The target was the ChsH2 C-terminal OB-fold domain-containing protein from the Parcubacteria group: MKKGVITTNPLRIRIPRTVEHVHNYGKISRYFRELAQHRVLATSCVNPKCLRPKTYLPPRADCPECWEPMEWKLVGSDGTKGKIATFSVVHYPGAGYEEDIKRVGSKLPSIIVYVEFPGADTKIMSRLENCDPKNVFIGMEVEARFWKNTAIRQRATHTCLDLYFVPA

The starting design was an 88-residue minibinder: DHDDFYLIVEIYVRSPSGKRYVLKAYRREDDDGSYEYLFELYDLKTRERLEIEIFYFEFFDDYGVSFEFYYDGIYFFFDAFGFSVSQV

Predicted structure:
Amino acid sequence: MKKGVITTNPLRIRIPRTVEHVHNYGKISRYFRELAQHRVLATSCVNPKCLRPKTYLPPRADCPECWEPMEWKLVGSDGTKGKIATFSVVHYPGAGYEEDIKRVGSKLPSIIVYVEFPGADTKIMSRLENCDPKNVFIGMEVEARFWKNTAIRQRATHTCLDLYFVPA
Amino acid sequence: DHDDFYLIVEIYVRSPSGKRYVLKAYRREDDDGSYEYLFELYDLKTRERLEIEIFYFEFFDDYGVSFEFYYDGIYFFFDAFGFSVSQV
């Protein structure tokens, strides 16, 4: 057996880690509503006593450093430029993602990027479209785009399909 | 004996020191319908295969497999979407 090979066994007791989409987003529900309007909102810690204030994208309701509520901040819209911090080329995705790719008319392999947005201290994960995987590189400049499909809003689904990126 | 492994995901990352890596994950089906996975880490510039020790592995019917390891100050995490890295 080669080093690094991991074997699954179908007879093992399955202990699932469930990833569920929660329908009530609470205090951060504004983020999803504003994405439908092509506005990317982050939350920023404005507590002057906080030792490590940051602007978070995706947004968080309370600061993880000082536990105070945070202020909403507009950080992007159509054409906002960002840079790729890391990326993946996915040839065989999980079952749910493959269906989502088909719904937006995309193709495999899918390019998943973590993008540094100006004005945010964290990264946002999304899809890169209109690019050959061989041309993608860390540090590459990309532009934000939004998919206009009302069916997504009706499903109250994940926002990764509303926001995507293309080469700048 | 690697002929029936197929590439499922490639993850491109830069370490804090500026070195660039690619993690390649492969999969093959066994006779009983289970999967075997092979993970290879490469220095992107030299193309040298690097040794890694995976310290976490979990199987999910809905998402396939998840694993994680550290290398050169980078935390590698593979899940159903076949991507993600972060600096520890």

The site centred on a target strand running from Ala85 to Val90 and the loop residues His91 and Tyr92 just beyond it. The binder's first strand paired with this stretch through backbone hydrogen bonds from Ile8, Glu10 and Tyr12, while its third and fourth strands met the target's N-terminal region around Ile6. All structures and outcomes described here were computed, and none was measured in the laboratory.

## Mutant 1: H2P/Y12V/S34T

Binder Tyr12 lay against target Phe87 and hydrogen-bonded to its backbone. Ser34 touched target Pro10, and His2 had no lasting contact. The variant's predicted grip on the target was far looser than the starting design's.

No reliable binding arrangement emerged. Valine may have been too small to replace an aromatic ring against Phe87, although the other replacements could have contributed.

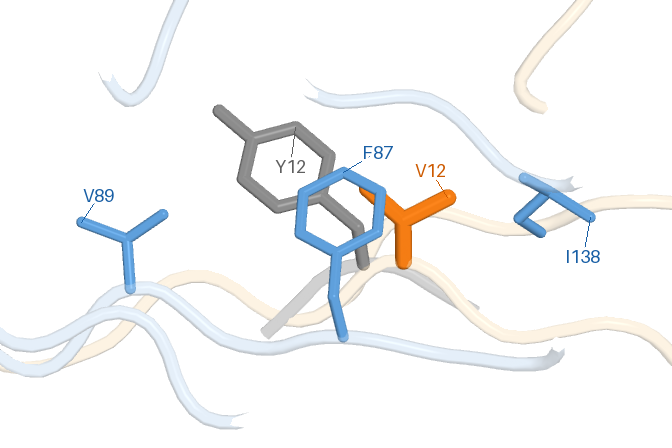
Y12V with target Phe87, Val89 and Ile138; close-ups show the old side chain in gray, the new one in orange and target residues in blue. Throughout, dashed lines are the polar contacts of just the one model drawn; only those that persist from model to model count as bonds in the text.

## Mutant 2: H2K/E10K

Binder Glu10 paired with the backbone of target Val89 and hydrogen-bonded to His91, while binder His2 was unengaged. Applied to the starting design, H2K/E10K was predicted to disfavor binding strongly.

Lys10 kept the backbone pairing but lost the His91 bond, and binder Phe59 and Phe81 left target Thr8 and Tyr97. A carboxylate can accept a hydrogen bond from histidine, whereas a charged lysine side chain cannot, which may explain the decline.

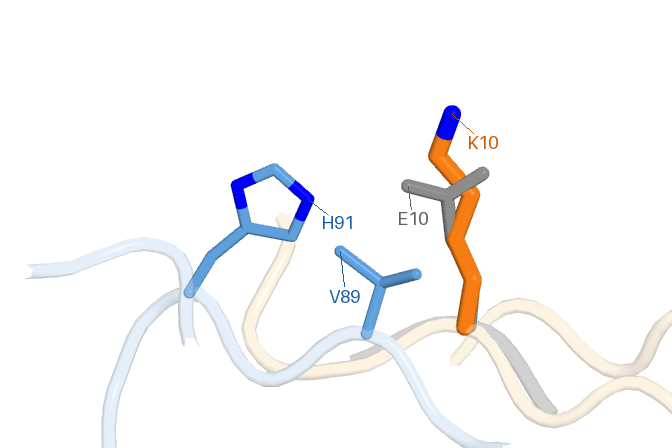
E10K with target Val89 and His91.

## Mutant 3: V9E/S66L/F67Y

Binder Val9 rested on target Val90, while Ser66 and Phe67 had no regular partners on the target. With these replacements, predicted binding improved, and the mutant became the best design so far.

Glu9 still touched Val90 and now packed against and hydrogen-bonded to target Ser88. The binder shifted, bringing its Ile11 onto target Thr86 and giving up contacts through its Ser34 and Tyr35. Offering the serine hydroxyl a polar partner plausibly helped, though Leu66 and Tyr67, still outside the interface, may have acted indirectly.

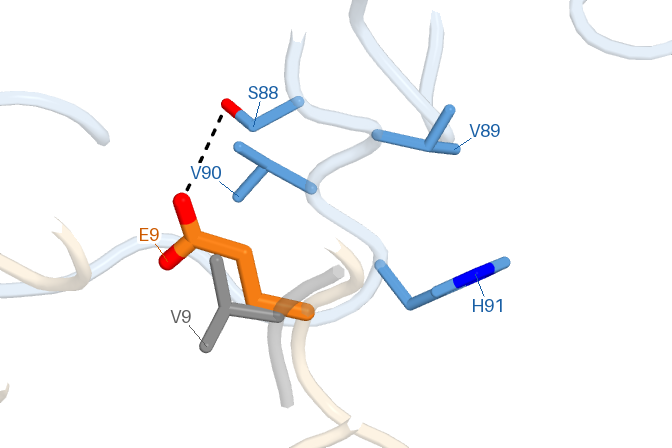
V9E with target Ser88 through His91, the old binder overlaid on the new pose.

## Mutant 4: F60E/S84E

Neither Phe60 nor Ser84 of the binder consistently touched the target. The variant's modelled grip was about the same as before, and it was not kept.

The binder moved, but Glu60 only grazed target Arg14 and Glu84 found no partner. Any attraction between the opposite charges was probably too marginal to matter.

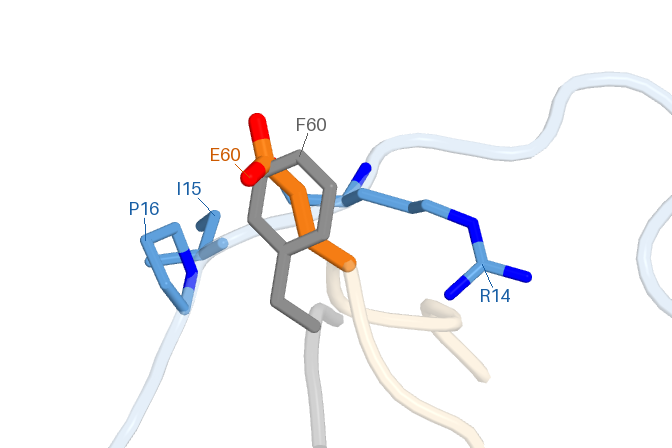
F60E with target Arg14, Ile15 and Pro16, the old binder overlaid on the new pose.

## Mutant 5: V13N/F59H/S84V

Binder Val13 brushed target Thr86 and Ile138, while Phe59 and Ser84 had no stable contact at this stage. Applied to the best design so far, the replacements disfavored computed binding.

The binder adopted a different placement, with Asn13 lightly touching target Ala85, Thr86 and Ile138, and His59 and Val84 unengaged. These faint contacts did not explain the loss.

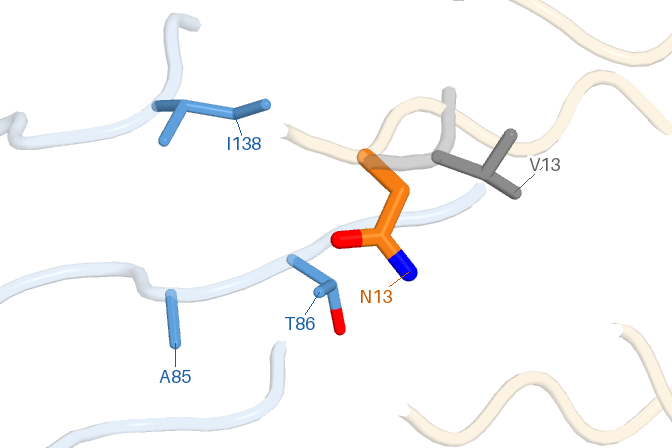
V13N with target Ala85, Thr86 and Ile138.

## Mutant 6: Y12Q/E58T

Binder Tyr12 held target Phe87 through both packing and backbone pairing, while Glu58 lay outside the interface. With Y12Q/E58T, predicted binding suffered badly.

Gln12 kept both Phe87 interactions and reached target Ile138, but the binder shifted and its Glu10 lost the bond to target His91. Like valine, glutamine may have been a poor substitute for a broad aromatic surface, even though it touched an additional residue.

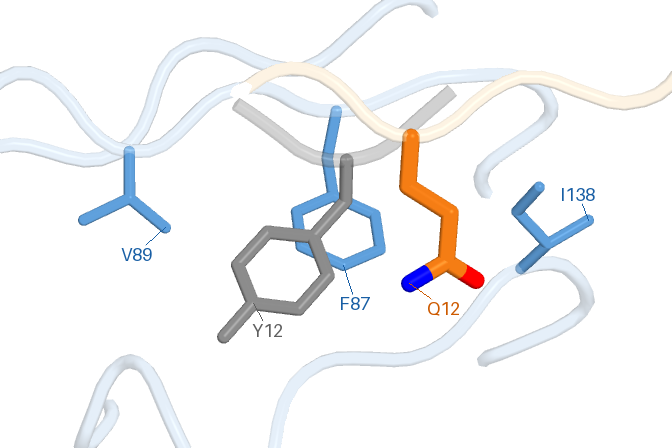
Y12Q with target Phe87, Val89 and Ile138.

## Mutant 7: R14A/F60W/S86Y

Binder Arg14 leaned on target Ile138, while Phe60 and Ser86 made no lasting contact. The variant's predicted grip was looser than before.

Ala14 still met Ile138, Tyr86 skimmed target Leu11, and Trp60 found no partner. The binder shifted, and its Ile11 came off target Thr86. That lost packing may have outweighed anything the new aromatic rings offered.

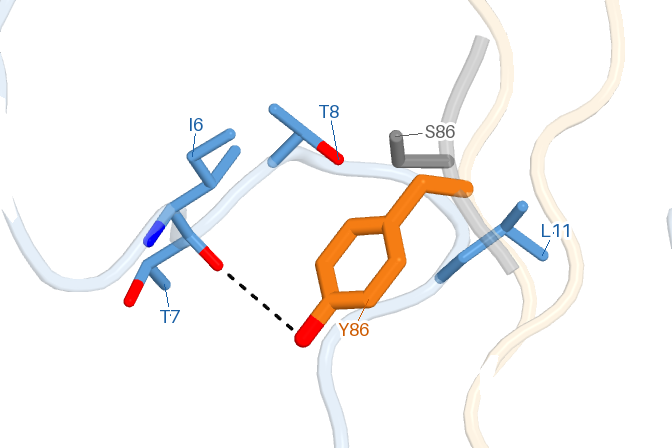
S86Y with target Ile6, Thr7, Thr8 and Leu11, the old binder overlaid on the new pose.

## Mutant 8: E10V/V13L/R27K

Binder Glu10 hydrogen-bonded to target Val89 and His91. Val13 grazed target Thr86 and Ile138, and Arg27 just reached target Tyr92. Applied to the best design so far, these replacements heavily disfavored modelled binding.

The binder could not be placed with confidence. Valine's side chain cannot hydrogen-bond to His91, suggesting the same problem as with Lys10, though the accompanying replacements left the cause uncertain.

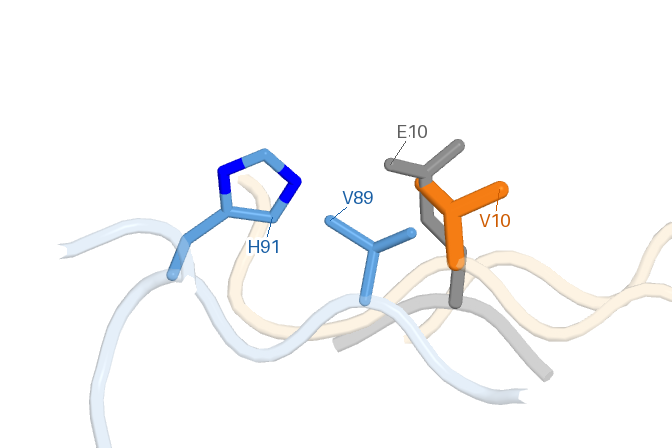
E10V with target Val89 and His91, the variant overlaid on the earlier design's pose.

## Mutant 9: R27N/F77R

Binder Arg27 made only glancing contact with target Tyr92, and Phe77 made none consistently. With R27N/F77R, predicted binding suffered greatly.

Neither new residue engaged the target, and a shift separated binder Ile11 from target Thr86. This seemed too little to explain so large a loss. Exchanging an aromatic strand residue for a charged one may have disturbed the binder's own fold.

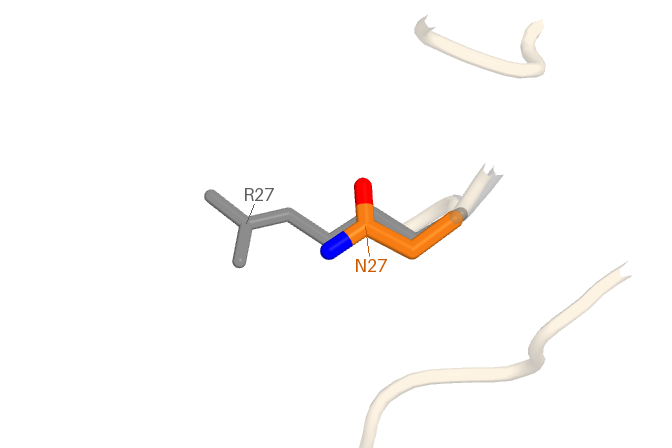
R27N, the old binder overlaid on the new pose, with no target residue near enough to draw.

## Mutant 10: I8V/Q87P/V88Q

Binder Ile8 paired with the backbones of target His91 and Tyr92 and packed against the latter. Gln87 and Val88, at the binder's C-terminus, were unengaged. The variant's predicted grip was tighter than before, making it the best design so far.

Val8 preserved the old interactions as the binder shifted. Gln88 now lay against target Tyr114 and formed a backbone-mediated hydrogen bond with target Lys123, while Pro87 stayed free. This new foothold may have supplied the gain, but no replacement was tested alone.

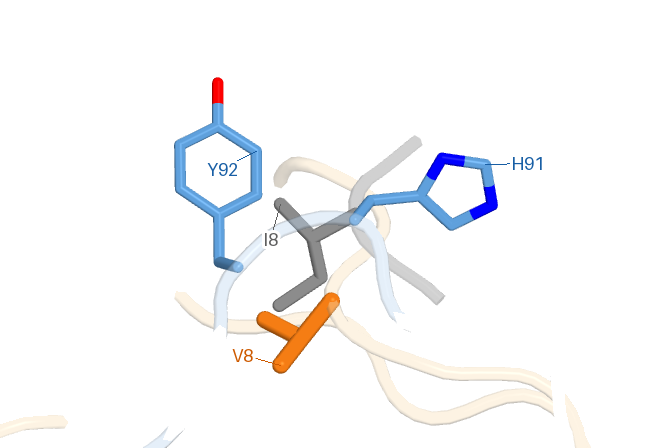
I8V with target His91 and Tyr92.

## Mutant 11: R20Q/A80K

Binder Arg20 scarcely reached target Ile138, and Ala80 brushed target Gly94 and Ala95. Applied to the best design so far, R20Q/A80K favored computed binding and was carried forward.

In the adjusted pose, Gln20 settled against Ile138. Lys80 packed against Ala95 and paired with its backbone, and binder Phe81 joined it there. Turning glancing contacts into steady ones at two places probably helped. Lys80 formed no salt bridge, so its charge had no evident role.

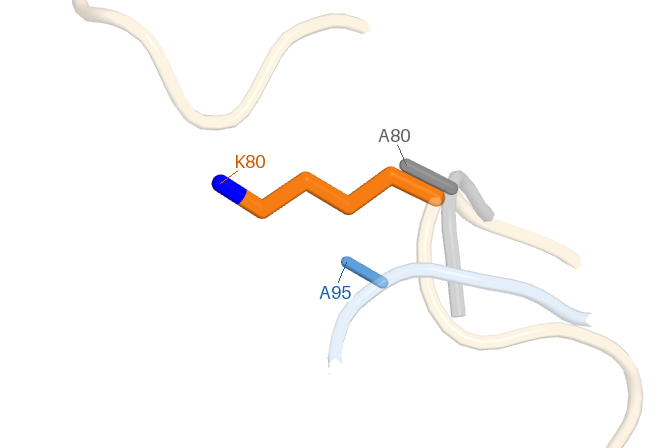
A80K with target Ala95, the old binder overlaid on the new pose.

## Mutant 12: E9L/Y75R/F81L

Binder Glu9 hydrogen-bonded to target Ser88 and touched Val90. Phe81 rested on target Ala95, and Tyr75 was outside the interface. With these replacements, modelled binding suffered severely.

Leu9 kept only Val90, Leu81 merely grazed target Arg12, and Arg75 was unengaged. Binder Tyr12 gained a backbone-mediated bond to target Thr86, but binder Glu10 and Ile11 lost their packing along the target strand. Leucine, like the original valine, lacked a polar group for Ser88, which probably accounted for part of the loss.

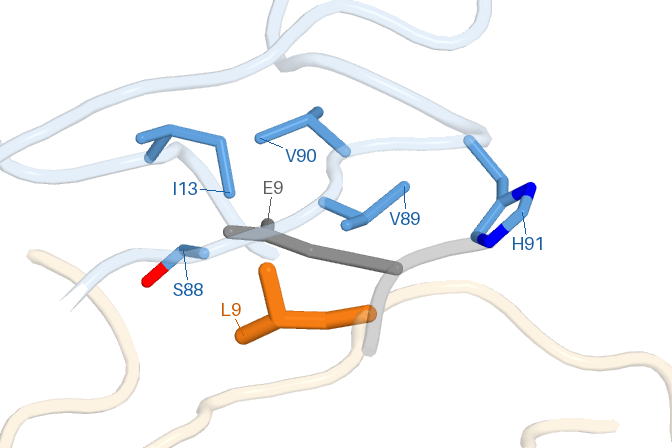
E9L with target Ile13 and Ser88 through His91.

## Mutant 13: V8E/L38M/E68K

Binder Val8 paired with target His91 and Tyr92 and lay against the tyrosine. Leu38 brushed target Lys3, and Glu68 had no regular contact. The variant's expected grip was looser than before.

Glu8 retained valine's contacts in a shifted pose, while Met38 and Lys68 held none. The contacts explained little, although a carboxylate may suit the Tyr92 ring less well than valine or isoleucine does.

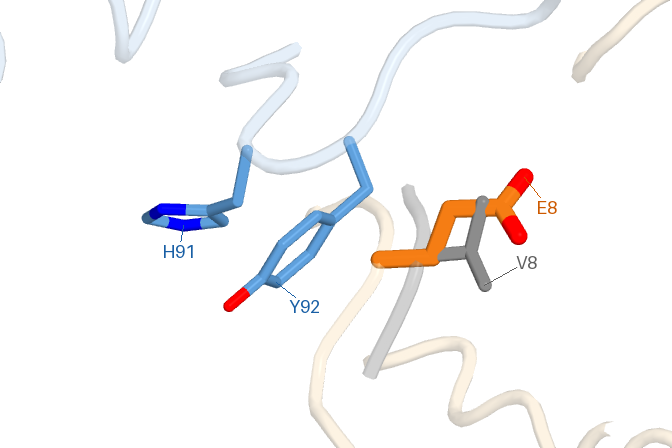
V8E with target His91 and Tyr92.

## Mutant 14: I11Q/F81L

Binder Ile11 spanned target Thr86 and Ser88, and Phe81 touched target Ala95. Applied to the best design so far, I11Q/F81L was predicted to disfavor binding sharply.

Gln11 reached only Thr86. Leu81 stayed on Ala95, but binder Lys80 lost its packing there. Flexible, polar glutamine may have fitted the paired strands less well than branched isoleucine. However, both mutants carrying F81L fared very poorly, so that replacement could also have been responsible.

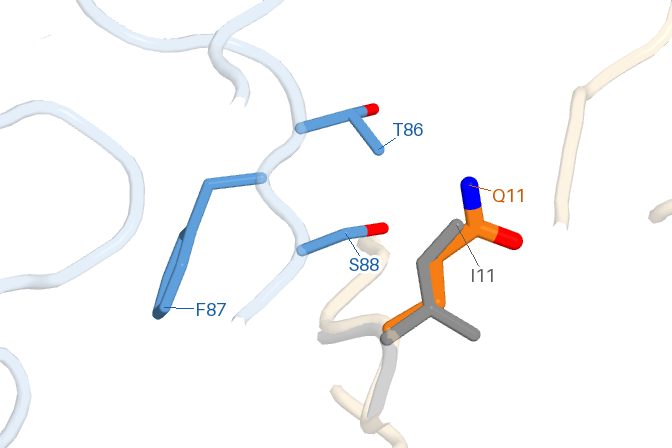
I11Q with target Thr86, Phe87 and Ser88.

## Mutant 15: E10W/F55Q/Y56F

Binder Glu10 engaged target Val89 and His91, Tyr56 lay against target Ile6, and Phe55 had no lasting contact. With these replacements, computed binding suffered heavily.

No dependable pose was found. Like lysine and valine, tryptophan could not supply glutamate's hydrogen-bond acceptor for His91, which suggested a shared cause, though none was tried in isolation.

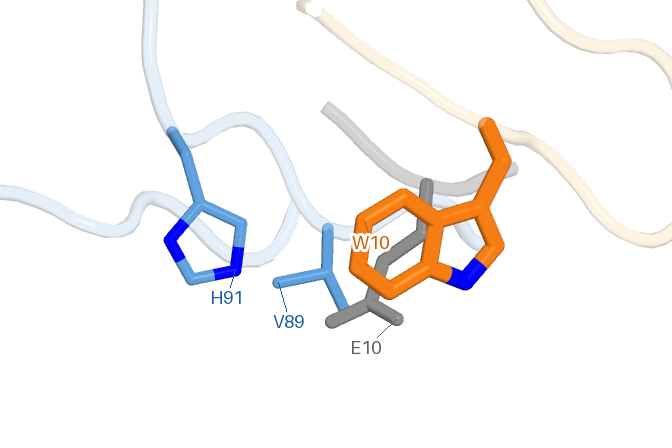
E10W with target Val89 and His91.

## Mutant 16: D79E/K80Y

Binder Lys80 held target Ala95 through packing and backbone pairing, while Asp79 was unengaged. The variant's predicted grip was much looser than before.

The binder sat differently, and neither new residue maintained target contact. The replacements may have reshaped the loop so that its backbone no longer met Ala95.

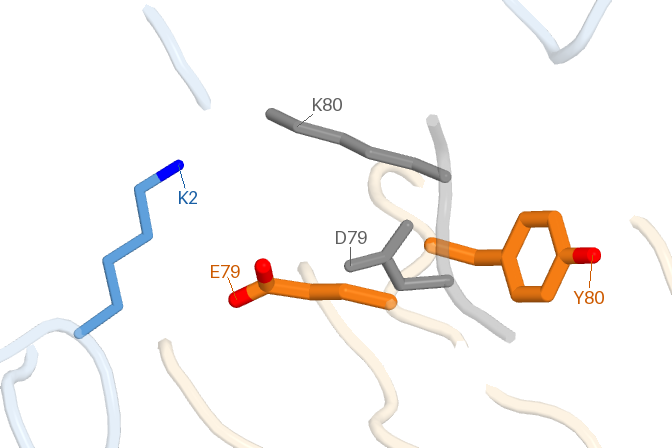
D79E/K80Y with target Lys2, the old binder overlaid on the new pose.

## The design and its lessons

The best design overall was mutant 11, which carried I8V/V9E/R20Q/S66L/F67Y/A80K/Q87P/V88Q. It had a confidently modelled interface and was predicted to bind far better than the start.

Its sequence was: DHDDFYLVEEIYVRSPSGKQYVLKAYRREDDDGSYEYLFELYDLKTRERLEIEIFYFEFFDDYGVLYEFYYDGIYFFFDKFGFSVSPQ

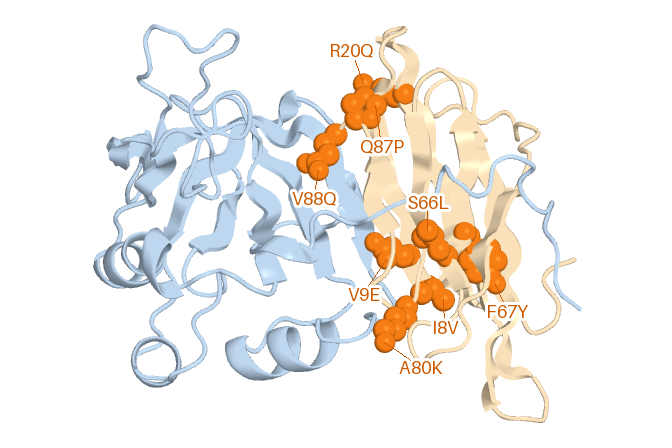
The final complex, with the target in pale blue, the binder in pale orange and side chains differing from the start as orange spheres.

The predictions favored a binder whose residues 8 to 12 ran along target Thr86 to Tyr92, paired backbone to backbone. Because replacements always came in groups, the preferences at each position remained inferences. They pointed to valine or isoleucine at 8 for Tyr92, glutamate at 9 for Ser88, glutamate at 10 for His91, isoleucine at 11 for Thr86 and Ser88, and an aromatic tyrosine at 12 for Phe87.

Around that strand, the favored design placed binder Arg14 and Gln20 on target Ile138, Lys80 and Phe81 on target Ala95, and Gln88 on target Tyr114, with its fourth strand covering target Gly4, Ile6 and Ile13. The predictions argued against removing either glutamate, putting a negative charge at 8, using glutamine at 11, giving up the ring at 12, or disturbing the loop at 79 to 81 once it held Ala95. They also urged caution with binder Arg27 and Phe77, which may have mattered despite having little or no contact with the target.